Side-chain substitutions in a minibinder against a bacterial tyrosine kinase

The target, a non-specific protein-tyrosine kinase from unclassified Candidatus Omnitrophota (possibly one domain of it): MVIQKIGDSKVDPRIVTYFDPKALISEQYKILRTNVLSANAKRPLKTLVITSSLHSEGKTITALNLAMAIAQSTQKPKVLLIDADMRRGRVARYLGVEQKTGLTEILTEKADPSQTLFHIDIENLTFLSSGAVAENPAELLASDGMQRLLADMKTQFDHVIIDTPPIISVTDSGIIGALADGVLLVIQAGRTQRGIVQRATELLEQAHCKTIGHVLTNIEYHLPEYIYRYL

The starting design, a 75-residue minibinder: MSKEDERIFSYIMPPSIDLKTGEYVFLLVDAKNEEEAKEKAKKYRKENGLEELPGGDSVMFVPKEEFWKKKKRVR

The two are predicted to dock like this:
């Protein structure tokens, strides 16, 4: 029996906290961790939804690096990362693992969370994939099953980081964000316009989310040309 | 500069640091596109003693209450 493990060559290089935890950008994710976890003065921040205004703003990479940075704390907290994008879930791909059973199967009662292997345990980080593409993601996320799952995970983990679709595209992140202790809005600085962020903020407010702040990303990841890989 | 007919957008730029105070400065740049926004921000930083964060790439949390308060509009 092979427990799913992350192979170094299959992990997306943008997960800098995994590959080089001492790099300058990785230290910034550790600062992000500290500032985010201290931002909610009224109660402990256990569940945190990560969203963005639009696709391709770096929200999933941010969620992964933030979850990893939290798990790397000297306090050794138990961290669960949930891929709640049951439409286009990509977290398993970034971690270089096969995506088979996950959130979709749990919420459609085809898998029991207590009997299902949570994939890949890295430095106190547990992962729940999105599973199969769901027919009705928003309805599943609004279900009593989702609320029970989150309540249960909060008893097992110190932090639950939830990656969700962009808020402008679909209602999913608003539905989960209303259940969470806080929401982070990821913004690609230098690209995303003020009006788009204002619209995203309005949608989160209409969904009764507790937005704790914004994550400004300025990461231009330039991959080597593929030719070098084959020479 | 009018926003209606010239398709001017306000771009949220990466954080800058004020060299005199050490404080973060967040620019909102009115521009036609990303390239122009970056050029205006670069000029504004040079003229106002601001620099980008070290290392080029960055990620920064800004609390909700502070995000809109600390913006400097660049026309």
């Amino acid at each position: 029996m092979v427990i799913q493990k992350i192979g170094d060559s299959k992990v997306d290089p943008r997960i800098v906290t995994y590959f080089d935890p001492k790099a300058l950008i990785s230290e910034q994710y550790k600062i992000l961790r500290t500032n985010v976890l201290s931002a909610n003065a009224k109660r402990p921040l256990k569940t945190l939804v990560i969203t963005s205004s639009l696709h391709s703003e770096g929200k999933t990479i941010t969620a992964l690096n933030l979850a990893m940075a939290i798990a790397q704390s000297t306090q050794k907290p138990k961290v669960l990362l949930i891929d709640a994008d049951m439409r286009r879930g990509r977290v398993a791909r970034y971690l270089g693992v096969e995506q088979k059973t996950g959130l979709t199967e749990i919420l459609t009662e085809k898998a029991d969370p207590s009997q299902t292997l949570f994939h890949i345990d890295i430095e106190n980080l547990t992962f729940l994939s999105s599973g199969a593409v769901a027919e009705n993601p928003a309805e599943l996320l609004a279900s009593d099953g989702m609320q029970r799952l989150l309540a249960d995970m909060k008893t097992q983990f110190d932090h639950v980081i939830i990656d969700t679709p962009p808020i402008i595209s679909v209602t999913d992140s608003g539905i989960i964000g209303a259940l969470a202790d806080g929401v982070l809005l990821v913004i690609q600085a230098g690209r995303t316009q003020r009006g788009i962020v204002q619209r995203a903020t309005e949608l989160l407010e209409q969904a009764h989310c507790k937005t704790i702040g914004h994550v400004l990303t300025n990461i231009e990841y330039h991959l080597p040309e593929y030719i070098y890989r084959y020479l | 500069m009018s926003k209606e007919d010239e398709r001017i957008f306000s771009y949220i730029m990466p954080p800058s640091i004020d060299l005199k105070t050490g404080e973060y400065v967040f620019l909102l740049v009115d521009a036609k596109n990303e390239e122009e926004a970056k050029e205006k921000a670069k000029k504004y930083r040079k003229e106002n003693g601001l620099e980008e964060l070290p290392g080029g790439d960055s990620v920064m949390f800004v609390p909700k209450e502070e995000f809109w308060k600390k913006k400097k509009r660049v026309r």

The site centers on the target strand from Gly213 to Asn218, which pairs with the binder's fourth strand. Around it lie a helical face including Gln28, Leu32 and Val36, and a loop running from Ala189 into the helix bearing Arg194 and Val197. All structures and effects here are computed, and none comes from a binding measurement. Each variant is made from, and compared with, the working design, meaning the best one so far.

Q: What does F67M, in the binder's second helix, do?

A: Predicted binding is essentially unchanged. Phe67 lies against target Ile187, Val197, His214 and Leu216, while Met67 reaches only His214 and Leu216. A flexible nonpolar chain seems an adequate substitute for the ring on this largely hydrophobic patch. The working design keeps Phe67.

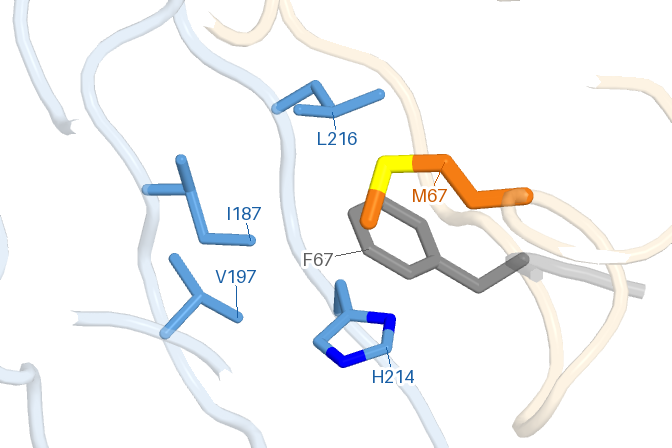
F67M beside target Ile187, Val197, His214 and Leu216, with the old side chain gray, the new one orange and target residues blue. Only one of the repeated predictions is pictured each time, with dashes for its possible hydrogen bonds; the text counts only contacts that most of the models share.

Q: How does F9L, in the binder's first strand, fare?

A: It comes out behind in the prediction. Leucine touches target Gln193 just as phenylalanine does, though neighboring binder Ser10 stops resting against target Arg194. A flat ring may cover the glutamine better than a branched chain can. Phe9 stays.

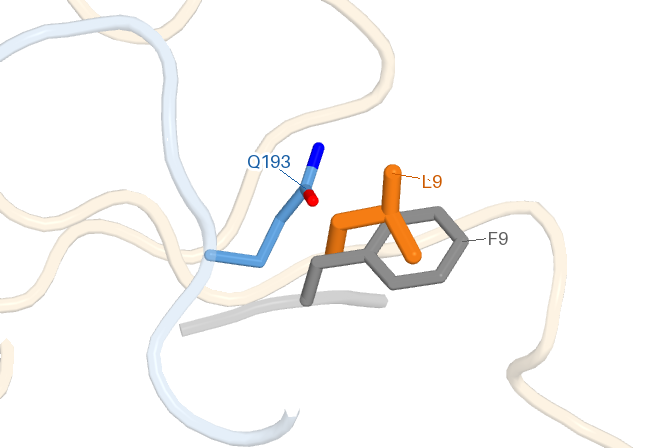
F9L beside target Gln193.

Q: What about F9T at the same position?

A: The predicted effect is negative. The small, polar threonine still meets target Gln193, and elsewhere the backbone hydrogen bond from binder Gly56 to target Asn218 disappears. Since leucine and threonine both keep the local contact yet lose ground, the ring's size or shape probably matters. Phe9 is retained.

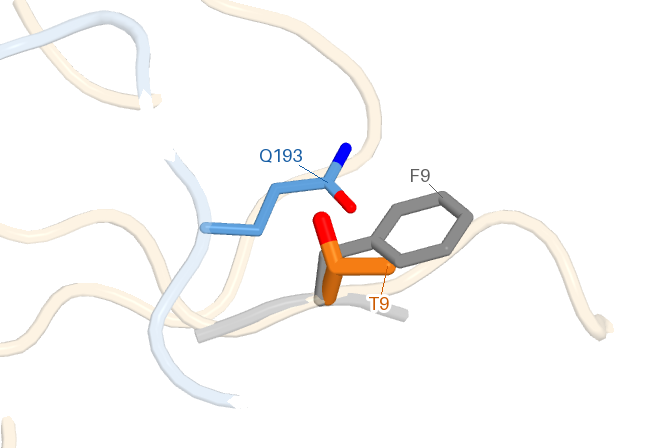
F9T beside target Gln193.

Q: What follows from D57Q, in the loop before the binder's fourth strand?

A: Predicted binding is improved. Asp57 leans on target Ile219 and hydrogen-bonds to the backbone of Glu220. Gln57 keeps the Ile219 contact, lacks the Glu220 bond here, and forms a hydrogen bond from its backbone to target Gln28. Removing a negative charge near a glutamate plausibly helps, even though binder Arg73 now sits near the similarly charged target Arg194. D57Q enters the working design.

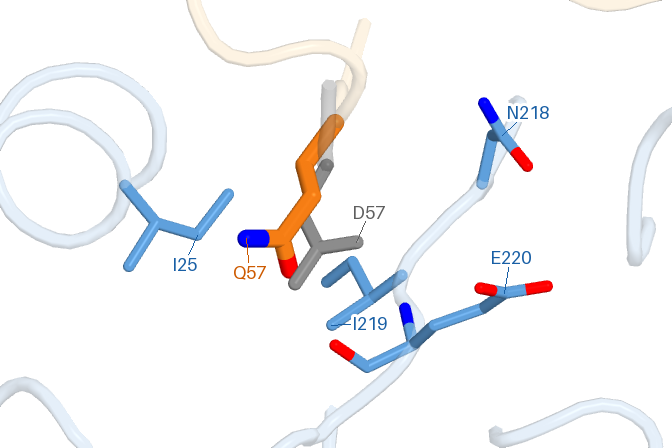
D57Q with target Ile25, Asn218, Ile219 and Glu220.

Q: What is the effect of K64Y, in the binder's second helix?

A: This substitution is predicted to impair binding. Tyrosine preserves the lysine's contact with target Thr211 and its backbone bond to Ile212, while also touching Thr201 and His214 and hydrogen-bonding to Glu205. Binder Phe67, however, loses target Leu216. The added contacts may not repay the loss of a positive charge near Glu205. Lys64 stays.

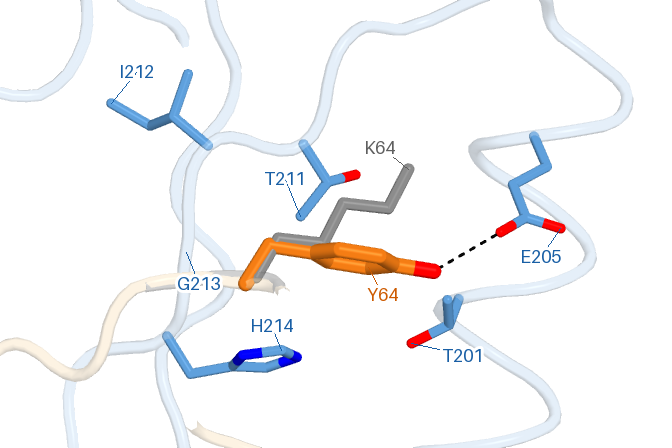
K64Y with target Thr201, Glu205, Thr211, Ile212 and His214.

Q: How does the model treat Y11F, in the binder's first strand?

A: The variant is less likely to bind, by the model. Tyr11 lies along target Arg191 and Gln193 and hydrogen-bonds to the latter. Without the hydroxyl, the ring only touches Gln193, and binder Gln57 also loses its hold on target Gln28 and Ile219. The hydroxyl appears to help seat the ring against this polar loop, and Tyr11 is kept.

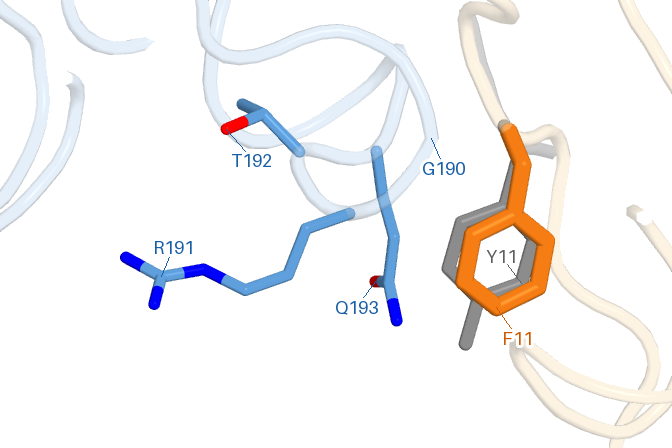
Y11F beside the target loop from Gly190 to Gln193.

Q: What happens with L28M, in the binder's third strand?

A: Predicted binding is reduced. Both side chains rest against target Arg194, so the local contact does not explain the result. Farther away, binder Ile12 gains contacts while binder Gly56 loses its bond to target Asn218. Branched leucine may support the binder's sheet better than flexible methionine. Leu28 remains.

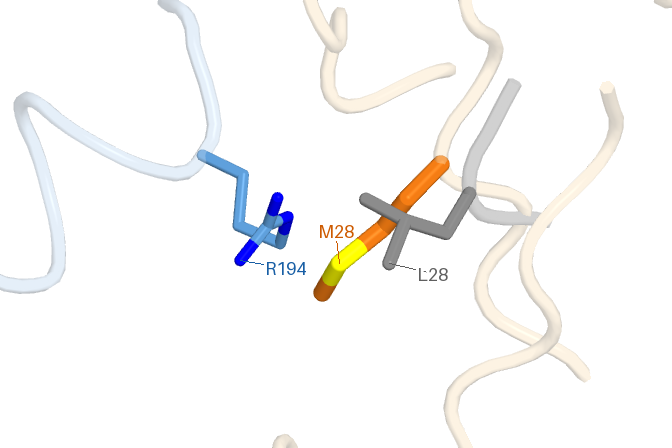
L28M beside target Arg194.

Q: Where does V59I, in the binder's fourth strand, leave the prediction?

A: It comes out about level. Isoleucine keeps valine's backbone bond to target Gln28 and its contacts with Tyr29, Leu32 and Ile219, adding contact with Ile25 and Gln28. Meanwhile binder Val62, Phe67 and Trp68 each give up some packing. There seems to be room for the extra carbon, but no net benefit, so Val59 stays.

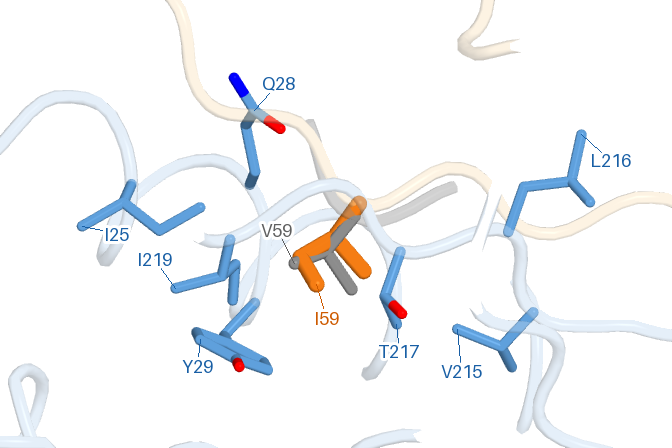
V59I with target Ile25, Gln28, Tyr29 and Ile219.

Q: What does P14H do in the loop after the binder's first strand?

A: It comes out far behind in the prediction. Histidine touches target Ala189 and Asn218, as proline does, but binder Gln57, Phe61 and Phe67 all lose contacts. Proline restricts the backbone, so its likely role is to hold this loop in a shape that lets the rest of the interface fit. Pro14 is kept.

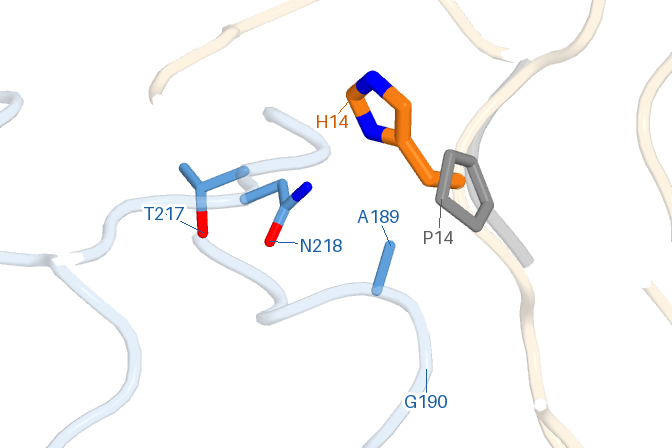
P14H with target Ala189, Gly190, Thr217 and Asn218.

Q: What is the result of Y11Q, in the binder's first strand?

A: The predicted effect is strongly negative. Glutamine leaves target Gln193, instead touching Gly190 and Arg191 and hydrogen-bonding to their backbone. Binder Ile12 loses its backbone bond to target Thr192, and binder Glu34 its salt bridge to Arg191. Read alongside Y11F, this suggests that the ring matters most and the hydroxyl adds to it. Tyr11 stays.

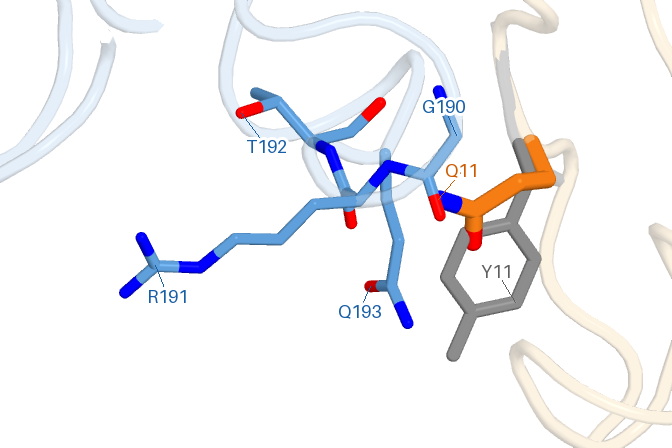
Y11Q with target Gly190, Arg191, Thr192 and Gln193.

Q: How does F67Y, in the binder's second helix, compare?

A: Binding is predicted to be impaired. Tyrosine makes no consistent contact with the target, whereas phenylalanine meets Ile187, Val197, His214 and Leu216. Adjacent binder Trp68 also comes away from target Val197 and Gln198. Given that methionine is tolerated, the likely problem is a hydroxyl that this mostly nonpolar patch cannot accommodate. Phe67 remains.

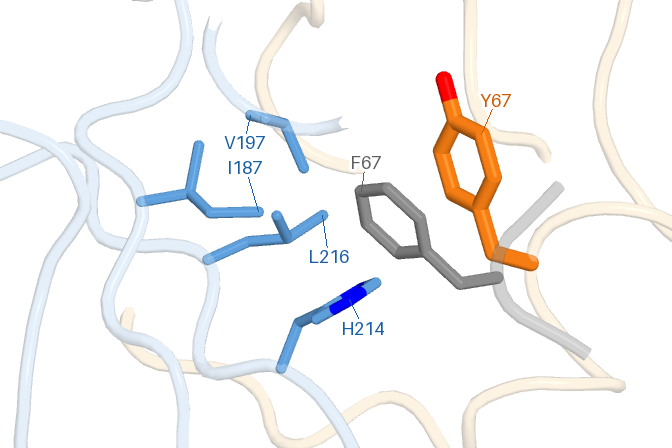
F67Y with target Ile187, Val197, His214 and Leu216.

Q: What comes of F61G, in the binder's fourth strand?

A: Predicted binding is greatly reduced. Phe61 fills a pocket lined by target Asn35, Val36, Ala39, Leu184, Ile212 and Gly213. Glycine has no side chain and merely grazes Leu32, Asn35, His214 and Val215. It presumably leaves the pocket empty and may loosen the strand too. The working design keeps Phe61.

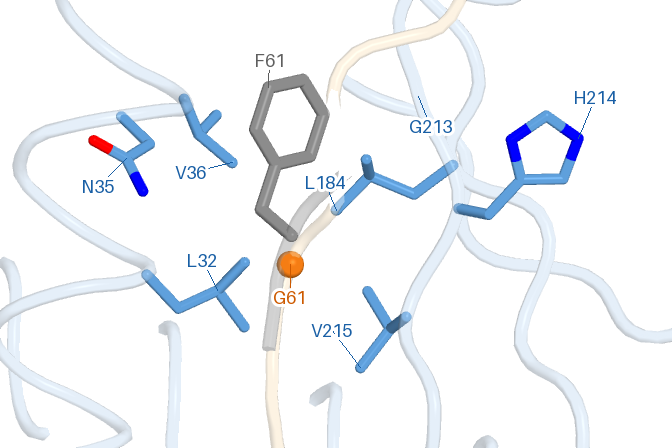
F61G with target Leu32, Asn35, Val36, Leu184 and Gly213.

Q: What about P54I, in the loop leading to the binder's fourth strand?

A: By the model, this variant is much less likely to bind. Proline only brushes target Leu24 and Gln28, and isoleucine only Leu24, so direct contacts hardly account for the drop. Proline may instead shape the loop that delivers the strand to the target. Pro54 stays.

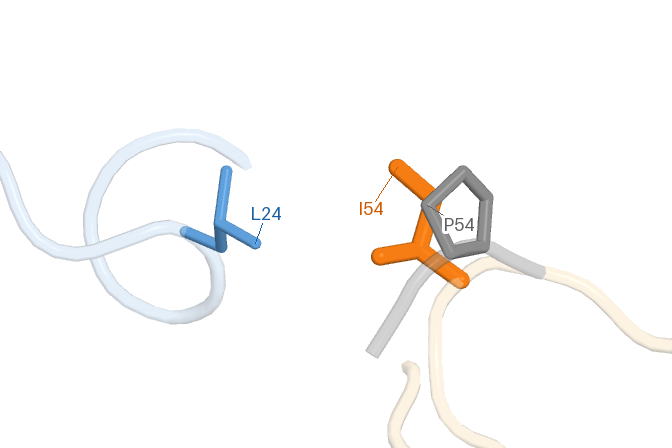
P54I near target Leu24.

Q: How does V62I, in the binder's fourth strand, turn out?

A: It comes out ahead in the prediction. Both residues pair with the backbone of target His214 and lie against Leu216. Elsewhere, binder Gln57 gains contact with target Glu220, while Phe67 and Trp68 lose some packing. The contacts offer no clear explanation, though isoleucine may fill the space beside Leu216 better while still suiting a strand. V62I joins D57Q in the working design.

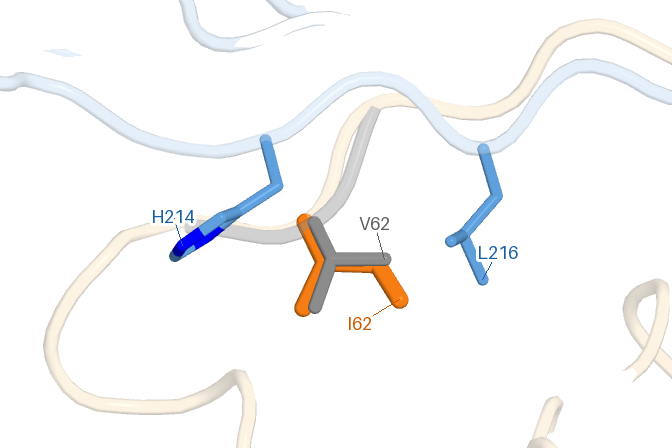
V62I with target His214 and Leu216.

Q: What does F61S do in the same strand?

A: The substitution is predicted to impair binding severely. Serine hydrogen-bonds to target Asn35 but gives up the ring's packing against Leu32, Val36, Leu184 and the rest of the pocket. Binder Gln57 also loses its hydrogen bonds. As with glycine, the probable cause is unfilled hydrophobic space, for which a polar bond is poor compensation. Phe61 is retained.

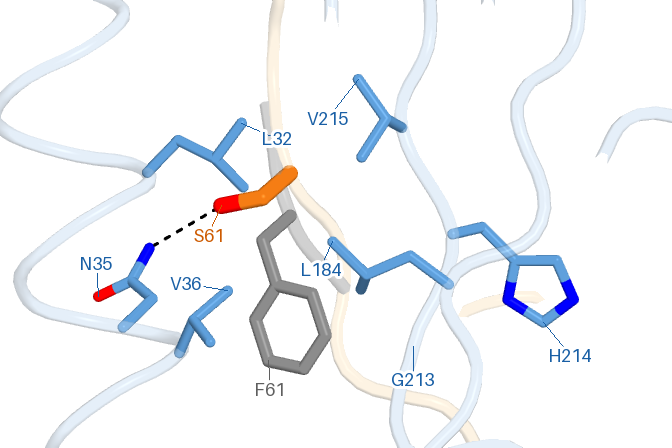
F61S with target Leu32, Asn35, Val36, Leu184 and Gly213.

Q: What is the effect of P63G, at the end of the binder's fourth strand?

A: The predicted effect is negative. Proline makes only glancing contact with target Ile212 and Gly213, and glycine does much the same, also skimming His214. With so little direct change, the cost may come from greater flexibility where the strand meets the second helix. Pro63 stays.

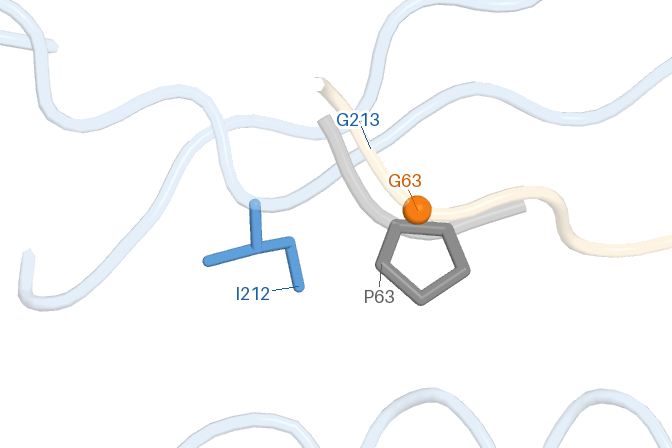
P63G near target Ile212 and Gly213.

Q: How does M60W, midway along the binder's fourth strand, fare?

A: It falls far behind in the prediction. Tryptophan keeps methionine's backbone pairing with target Leu216 and adds no target contact of its own. Nearby, binder Gly56 loses its hydrogen bond to target Asn218, and Gln57 its bonds to Gln28 and Glu220. The bulky ring may push the preceding loop out of position. Met60 remains.

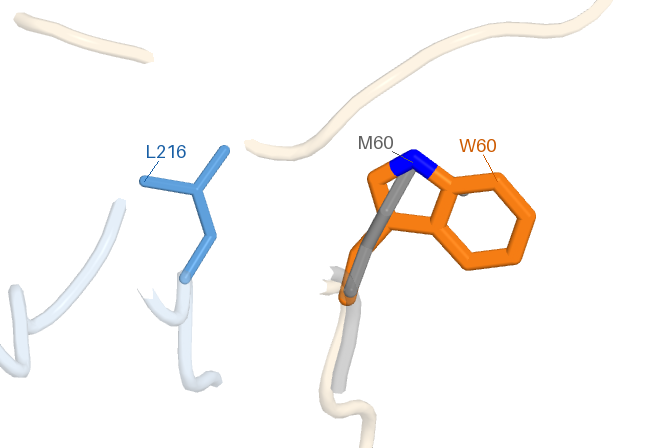
M60W beside target Leu216.

Q: What happens with K71F, in the binder's fifth strand?

A: Predicted binding is about the same. Neither lysine nor phenylalanine stays in touch with the target, and small gains and losses elsewhere appear to cancel. A hydrophobic ring seems to offer little without a surface to cover, and Lys71 is kept.

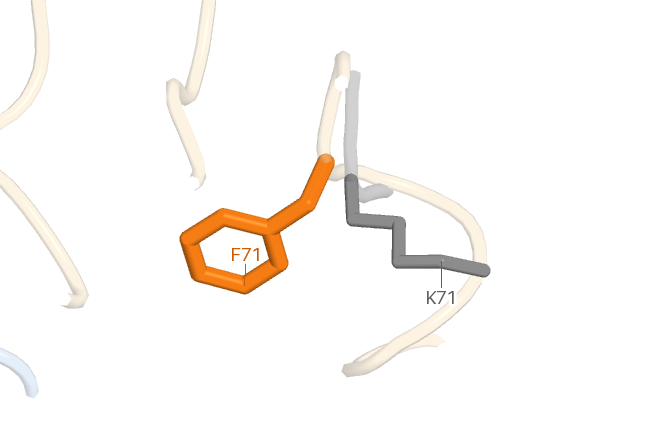
K71F, with no target residue close enough to be drawn.

The best design overall is D57Q/V62I, which comes out ahead of the start and has a confidently predicted interface: MSKEDERIFSYIMPPSIDLKTGEYVFLLVDAKNEEEAKEKAKKYRKENGLEELPGGQSVMFIPKEEFWKKKKRVR

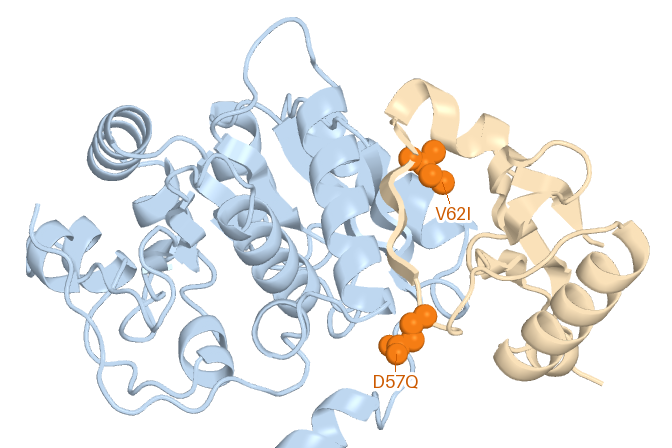
The final complex, with the target pale blue, the binder pale orange and the side chains that differ from the start as orange spheres.

The predictions favor a binder whose strand, from Ser58 to Ile62, pairs with the backbone of target His214, Leu216 and Asn218. Its clearest side-chain need is a large hydrophobic group, Phe61, in the pocket formed by target Leu32, Val36 and Leu184. Branched nonpolar residues flank it, with valine or isoleucine at binder position 59 and isoleucine preferred at 62. Position 67 takes phenylalanine or methionine over target His214 and Leu216.

Along the target's Arg191 to Arg194 stretch, the model prefers aromatic Phe9 and Tyr11, with leucine at binder position 28. Neutral glutamine at 57 does better than aspartate near target Glu220, and Lys64 forms a salt bridge with target Glu205 in the final model.

The predictions argue against small residues at binder position 61, tryptophan at 60, tyrosine at 64 or 67, and the tested replacements for Pro14, Pro54 and Pro63. Those prolines probably matter for the shape they give the binder, which added contacts alone seem unable to replace.